User: The target is a CARDB domain-containing protein from Cyclobacterium: MKWRFLIVCFLAYSPLFAQEEVAYDLEAVEVMLDAEVNGYRTFKYAIRNNGPETAPAGTYRVFLKVNGKMISFDTKTSAIASGKSLVYSSGEKFPANQPGKKLKYRLIINTKDRKKSNNKLKGEIIL

The starting minibinder is: SPFSREELEEMLAIVKATIEYVKKLFAPEGAGEKGQDAFDDVQTKILFNLATMQNAIEAMLAQ

Predicted complex (target, then binder):
């Protein structure tokens, strides 16, 4: 059992998974809420491609954490054309009726894009 | 491929389990905003590398 975890950890940090530089530039633009449905809400988030080339489907992943809980972690299956934005729904529901509760979020995009200044977004939503 | 189908399936199961384990980790209490940010940066790097490994194994299994 121990050697299996060591192998996985080693491979996860291996240069075999080093990314190549690309000409798209993905920005984490916004985290927001879907409309309430049956007492529940979900998160939405927007990603914009500020670069001159399309970000192909399957080449970028997102991480969304809210109040320390992982809400989304997945590879996206839609391309984002130059200058365009897409809005995704997280799918994880939470109870809507929590007046005054603060939802501290962090959205991170993992992609070959080396321009890191705009691929992370953190903030707060008050219910 | 230097790996059998059985080996690839075992590797995939380990990677998936590791992803689920890492997803559930929390920063230590008292970490503060800088400590939380540092934890999140490391966590996302690990998760994104594991997801890349999962995709590679799945592609090998699909051959």
């Amino acid at each position: 059992m121990k050697w299996r975890f060591l192998i996985v950890c080693f491979l996860a940090y291996s240069p075999l998974f080093a990314q190549e530089e690309v000409a798209y530039d993905l920005e984490a633009v916004e985290v927001m809420l879907d409309a309430e449905v049956n007492g529940y809400r979900t998160f939405k988030y927007a990603i914009r491609n500020n670069g001159p080339e399309t970000a192909p489907a399957g080449t970028y992943r997102v991480f969304l954490k809210v109040n320390g809980k992982m809400i989304s972690f997945d590879t996206k299956t839609s391309a984002i054309a130059s200058g365009k934005s897409l809005v995704y729904s997280s799918g994880e529901k939470f109870p809507a009726n929590q007046p005054g509760k603060k939802l501290k979020y962090r959205l991170i995009i993992n992609t070959k894009d080396r321009k890191k200044s705009n691929n992370k977004l953190k903030g707060e939503i008050i219910l | 491929s230097p790996f059998s189908r059985e080996e690839l399936e075992e590797m995939l199961a380990i990677v998936k389990a590791t992803i689920e384990y890492v997803k559930k980790l929390f920063a230590p209490e008292g970490a503060g905003e800088k400590g939380q940010d540092a934890f999140d940066d490391v966590q996302t790097k690990i998760l994104f590398n594991l997801a890349t490994m999962q995709n590679a194994i799945e592609a090998m299994l699909a051959q």

How does it sit?

Model: Mainly along its second helix. Binder Glu33, Asp37, Asp40 and Asp41 face a basic patch formed by target Lys65, Arg106, Lys120 and Lys122, while binder Thr44, Leu47 and Phe48 cover target Phe63, Phe73 and Ile108. Every structure and outcome here is computed, not measured.

User: Does binding survive p.Phe26Gln + p.Gln36Glu intact?

Model: Yes, and predicted binding improves greatly, making this the baseline. Binder Gln26 keeps the contact with target Gly68. Binder Gln36 only grazed target Arg106, whereas Glu36 forms a salt bridge with it. Charge pairing plausibly helps, though neither mutation is tested alone.

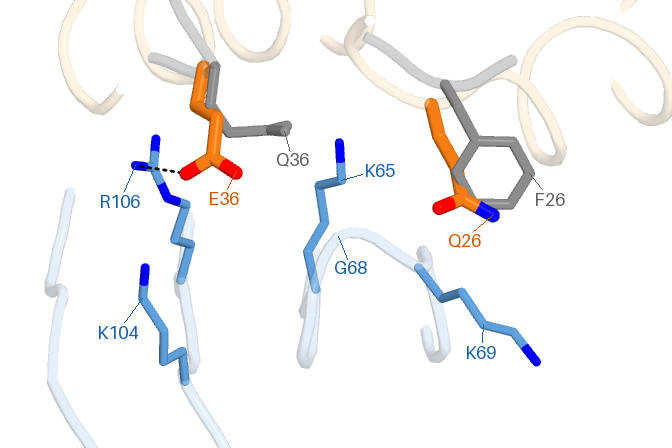
The mutations p.Phe26Gln + p.Gln36Glu near target Gly68 and Arg106, with old side chains gray, new ones orange and target residues blue. The close-ups each come from a single predicted structure, whose polar contacts are dashed; the text follows the consensus of the predictions, so the two can differ.

User: Before I order p.Thr52Asn, does it hurt binding?

Model: No, it is predicted to help, and it joins the baseline. Both side chains hydrogen-bond to target Arg61, so the benefit may be indirect: binder Lys23, Phe48 and Ala51 gain contacts with target Met70, Tyr60 and Thr75, respectively.

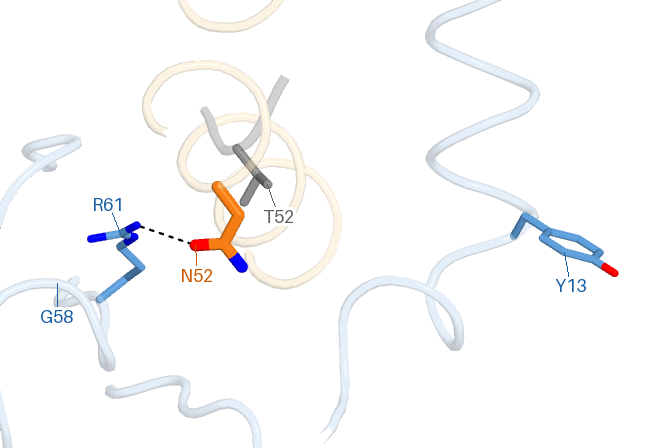
The p.Thr52Asn site beside target Tyr13, Gly58 and Arg61.

User: Any binding benefit from p.Gln43Leu + p.Lys45Thr?

Model: None. The pair is a large predicted liability. Binder Gln43 hydrogen-bonds to target Lys65 and rests against target Met70; leucine cannot make that bond and only brushes the surface. That may outweigh binder Thr45's new contact with target Tyr13.

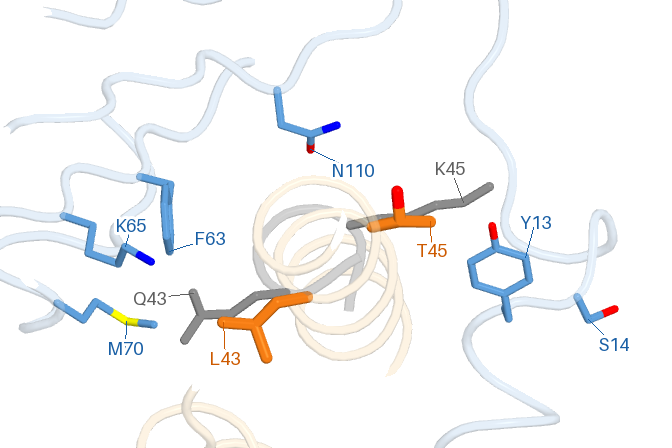
The p.Gln43Leu + p.Lys45Thr sites with target Tyr13, Lys65 and Met70.

User: What would you anticipate from p.Leu25His + p.Ala51Gln?

Model: A steep decline in predicted binding. Binder Ala51 nestles against target Arg61 and Thr75. Glutamine reaches target Phe73 and hydrogen-bonds to Thr75, but leaves Arg61, and binder Thr44 loses a hydrogen bond to target Asn110. Binder His25 hardly reaches the target, but could share the blame.

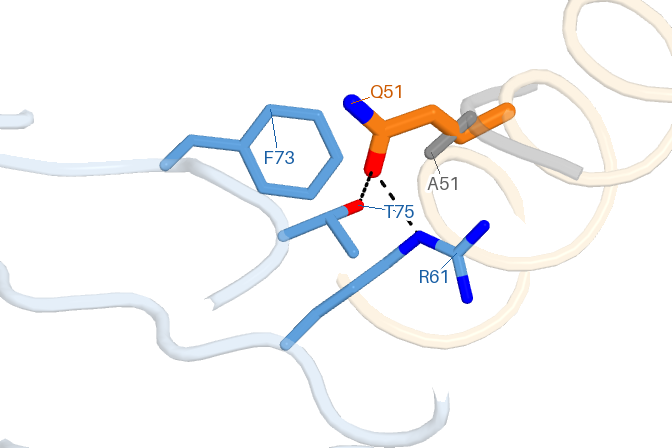
The p.Ala51Gln site among target Arg61, Phe73 and Thr75.

User: What's the likely effect of p.Ser1Asn + p.Gly35Glu + p.Gln54Glu?

Model: A predicted gain in binding, so all three enter the baseline. Binder Gln54 simply leaned on target Thr75; Glu54 adds a hydrogen bond there and a salt bridge to target Lys76, which also gains a bond from binder Asn55. Binder positions 1 and 35 make no lasting contact before or after, though extra negative charge may suit this basic surface.

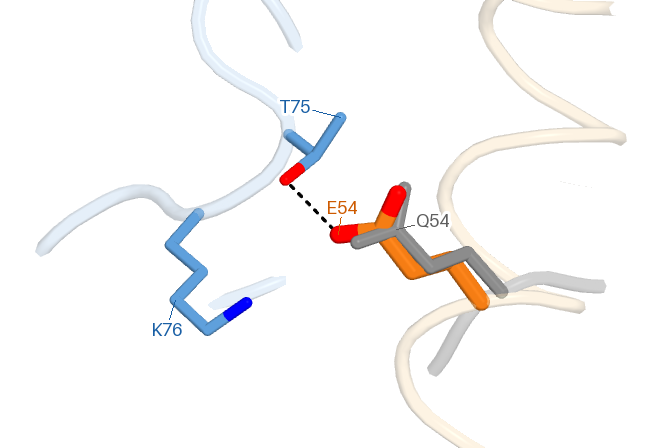
The p.Gln54Glu site beside target Thr75 and Lys76.

User: How does p.Ile46Met fare against the baseline?

Model: About equally in the predictions, so the baseline keeps Ile46. Methionine gives up isoleucine's contact with target Tyr13, suggesting that this contact contributes little.

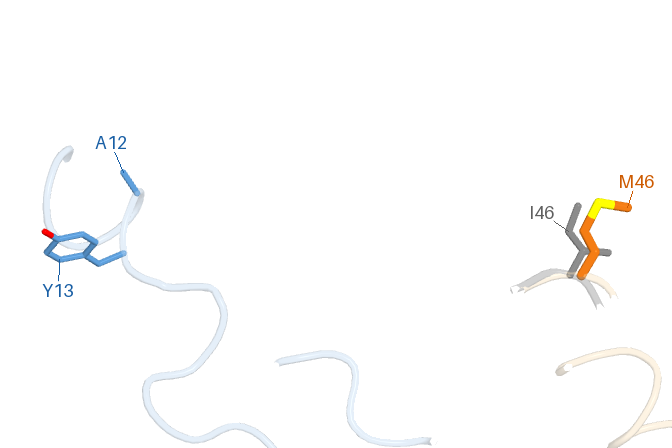
The p.Ile46Met site near target Ala12 and Tyr13.

User: Does binding survive p.Asp41Ile + p.Ala51Glu intact?

Model: No, predicted binding weakens sharply. Binder Asp41 hydrogen-bonds to target Asn118 and pairs with target Lys120, and nonpolar isoleucine can do neither. Binder Glu51 gains a salt bridge to target Arg61, which either fails to compensate or carries its own cost.

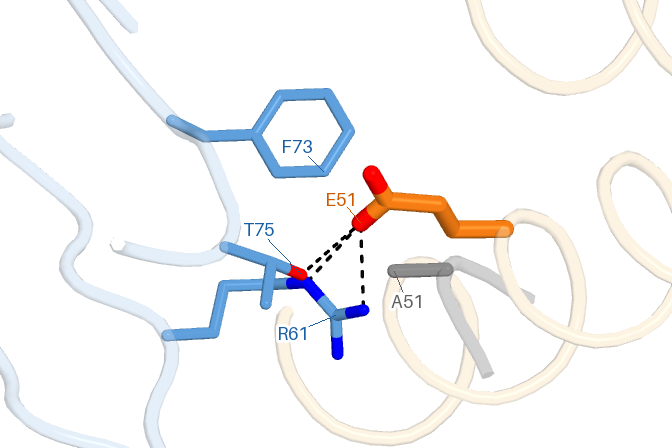
The p.Ala51Glu site with target Arg61, Phe73 and Thr75.

User: Before p.Thr44Ile goes on the order sheet, does it hurt binding?

Model: Yes, modelled binding suffers badly. Both side chains lie against target Phe63 and Ile108, but isoleucine loses threonine's hydrogen bonding to target Asn110, and the binder shifts position. As a lone mutation, this is good evidence that the site favors a small side chain with a hydroxyl over added hydrophobic bulk.

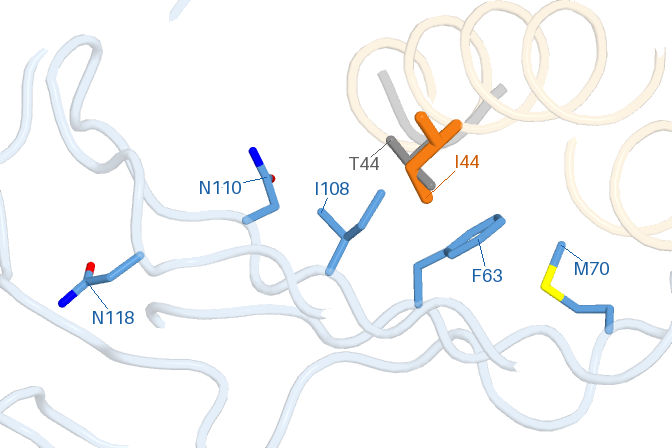
The p.Thr44Ile site among target Phe63, Ile108 and Asn110.

User: Any binding benefit from p.Ile14Val?

Model: No predicted benefit or harm, so the baseline stands. Either side chain only skims target Phe5 and Val8, so trimming a carbon probably removes little of value.

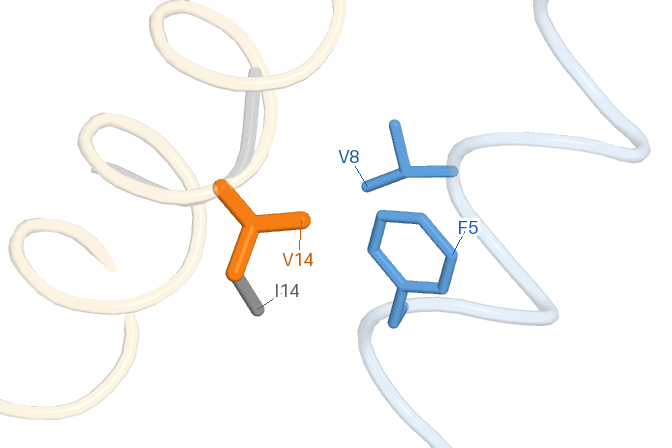
The p.Ile14Val site near target Phe5 and Val8.

User: What outcome would you anticipate for p.Glu54Asp?

Model: Essentially no change in predicted binding, and binder Glu54 stays. The shorter aspartate loses the hydrogen bond to target Thr75 and the salt bridge to target Lys76. Those bonds therefore look dispensable and may not explain the earlier gain; the retained negative charge could matter more.

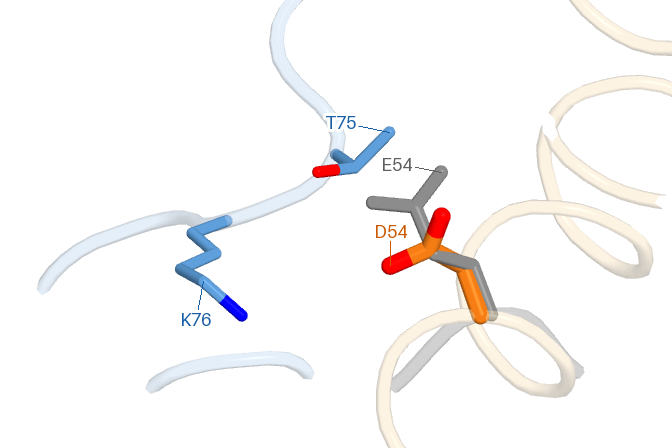
The p.Glu54Asp site beside target Thr75 and Lys76.

User: What's the likely effect of p.Leu47Phe + p.Asn55Asp?

Model: A large predicted loss in binding. Binder Phe47 touches target Phe63, Met70 and Phe73 just as leucine does, while binder Asp55 trades hydrogen bonds to target Thr75 and Lys76 for salt bridges to target Arg61 and Lys76. These contacts don't explain the drop.

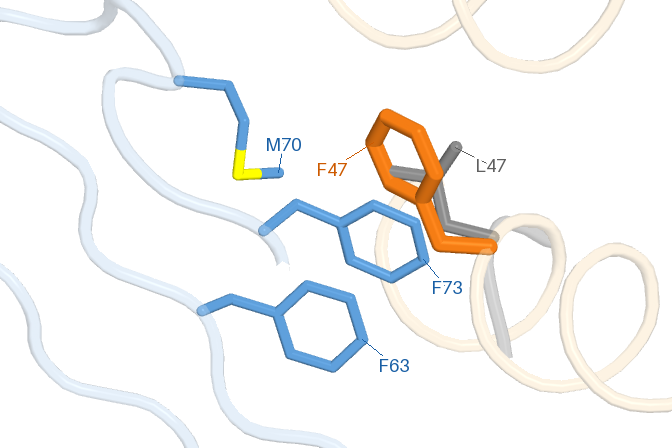
The p.Leu47Phe site among target Phe63, Met70 and Phe73.

User: Briefly, how does p.Asp37Tyr + p.Asp40Arg + p.Asn52Gln compare with the baseline?

Model: It fares far worse, and the prediction cannot place it reliably, so its new contacts are unknown. In the baseline, binder Asp37 pairs with target Arg106 and Lys122, and binder Asp40 with target Lys65 and Arg106. Removing one charge and reversing another probably spoils that match, though binder Gln52 may contribute.

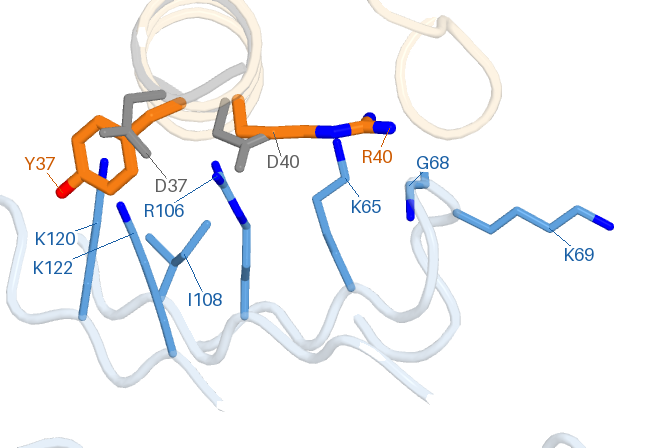
The mutations p.Asp37Tyr + p.Asp40Arg laid onto the baseline's pose, near target Lys65, Arg106 and Lys122.

User: Does binding survive p.Ile14Ser + p.Val15Ser + p.Phe39Val intact?

Model: No, it is predicted to weaken greatly. These positions have little or no target contact either way, yet binder Asp41 loses its salt bridge to target Lys120, and binder Thr44 a hydrogen bond to target Asn110. Stripping hydrophobic bulk may loosen the binder's own core, which holds the binding helix in place.

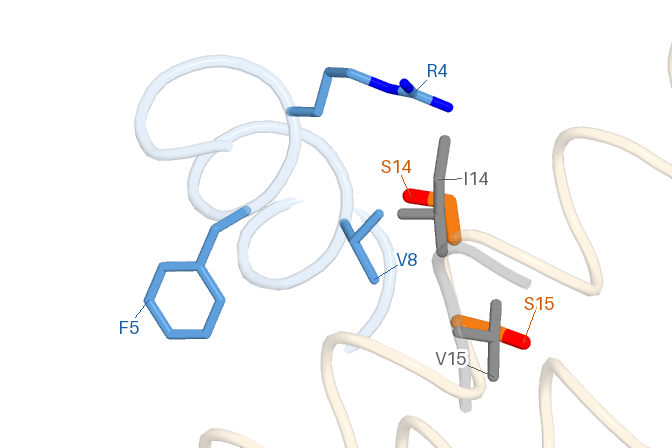
The p.Ile14Ser + p.Val15Ser sites near target Arg4, Phe5 and Val8.

User: Before I order p.Phe48Ile + p.Ala51Ser, does it hurt binding?

Model: Yes, computed binding suffers heavily. Binder Phe48 spreads across target Thr59 to Arg61 and Asn110 to Lys112, whereas isoleucine covers less, and binder Thr44's hydrogen bonds to target Asn110 disappear. Binder Ser51 adds a hydrogen bond to target Arg61. Losing the broad ring is a plausible cause, but is not isolated.

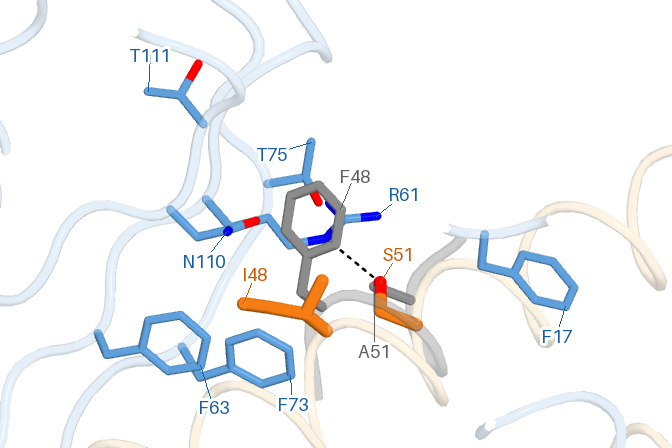
The p.Phe48Ile + p.Ala51Ser sites with target Arg61, Phe63, Thr75 and Asn110.

User: Any binding benefit from p.Ile19Val + p.Asp41His + p.Glu58Trp?

Model: None. It's a major predicted liability. Binder His41 loses aspartate's links to target Asn118 and Lys120, and binder Trp58 loses glutamate's salt bridge to target Lys76. Binder Val19 settles more firmly against target Phe73, apparently too little to offset the missing acids.

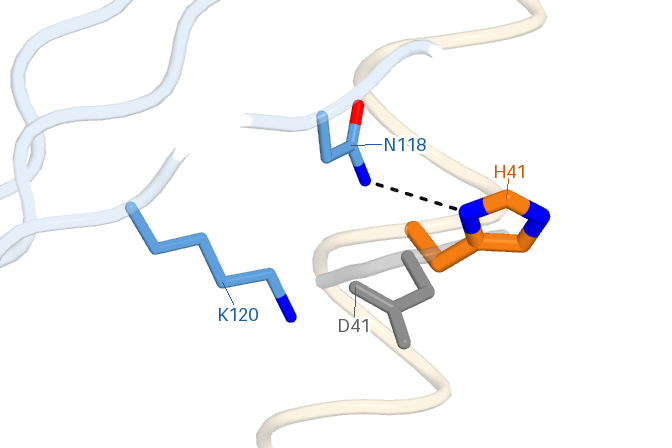
The p.Asp41His site near target Asn118 and Lys120.

User: What would you anticipate from p.Lys24Asn?

Model: Essentially no predicted change, so it is not adopted. Neither side chain steadily engages the target, which probably explains the tolerance, although neighboring binder Lys23 moves from target Phe73 to Met70.

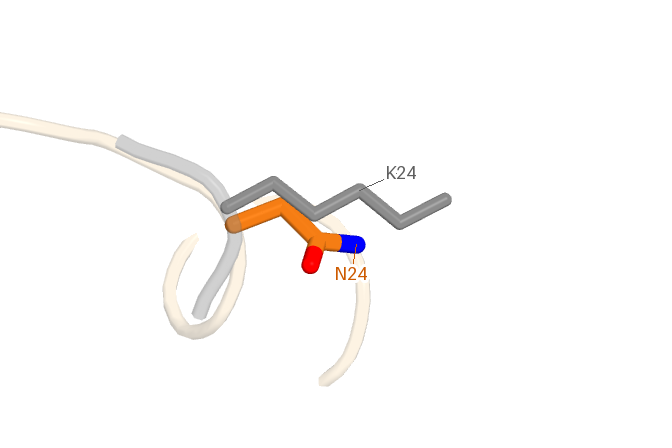
The p.Lys24Asn site, with no target residue close enough to draw.

User: What's the likely effect of p.Val15Glu + p.Gln43Phe + p.Glu54Asp?

Model: A large loss in predicted binding. Binder Phe43 lacks glutamine's hydrogen bond to target Lys65, the binder shifts, and its Glu33 loses salt bridges to target Lys104 and Arg106. Binder Asp54 loses contact too, but was neutral alone. Suspicion therefore falls on Phe43 or on binder Glu15, which stays off the target but might disturb the fold.

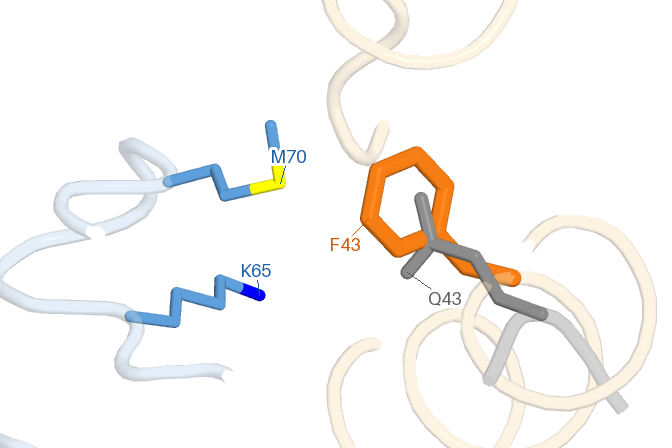
The p.Gln43Phe site beside target Lys65 and Met70.

User: Which design comes out best?

Model: The one carrying p.Ser1Asn + p.Phe26Gln + p.Gly35Glu + p.Gln36Glu + p.Thr52Asn + p.Gln54Glu: NPFSREELEEMLAIVKATIEYVKKLQAPEGAGEKEEDAFDDVQTKILFNLANMENAIEAMLAQ

Its predicted binding is far better than the starting design's, and its interface is confidently modelled.

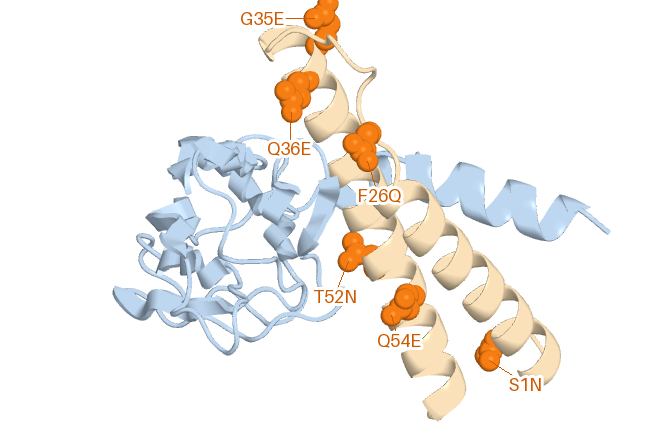
The final complex, with the target pale blue, the binder pale orange and side chains that differ from the start as orange spheres.

User: What does this target want from a binder?

Model: The predictions favor a helix with an acidic stretch, binder Glu33, Glu36, Asp37, Asp40 and Asp41, facing target Lys65, Lys104, Arg106, Lys120 and Lys122. Beside it, they favor binder Thr44, which combines a snug fit with hydrogen bonding to target Asn110, and farther along, asparagine over threonine at binder position 52, against target Arg61. Single mutations support both choices.

Evidence from combined mutations also favors keeping the binder's polar Gln43, aliphatic Leu47, aromatic Phe48 and small Ala51. Binder positions 14, 24, 46 and 54 tolerate the modest swaps tried alone.

The predictions argue against removing or reversing the acidic charges, replacing hydrogen-bonding side chains at binder positions 41, 43 and 44 with hydrophobic ones, and thinning the hydrophobic residues that probably support the binder's fold.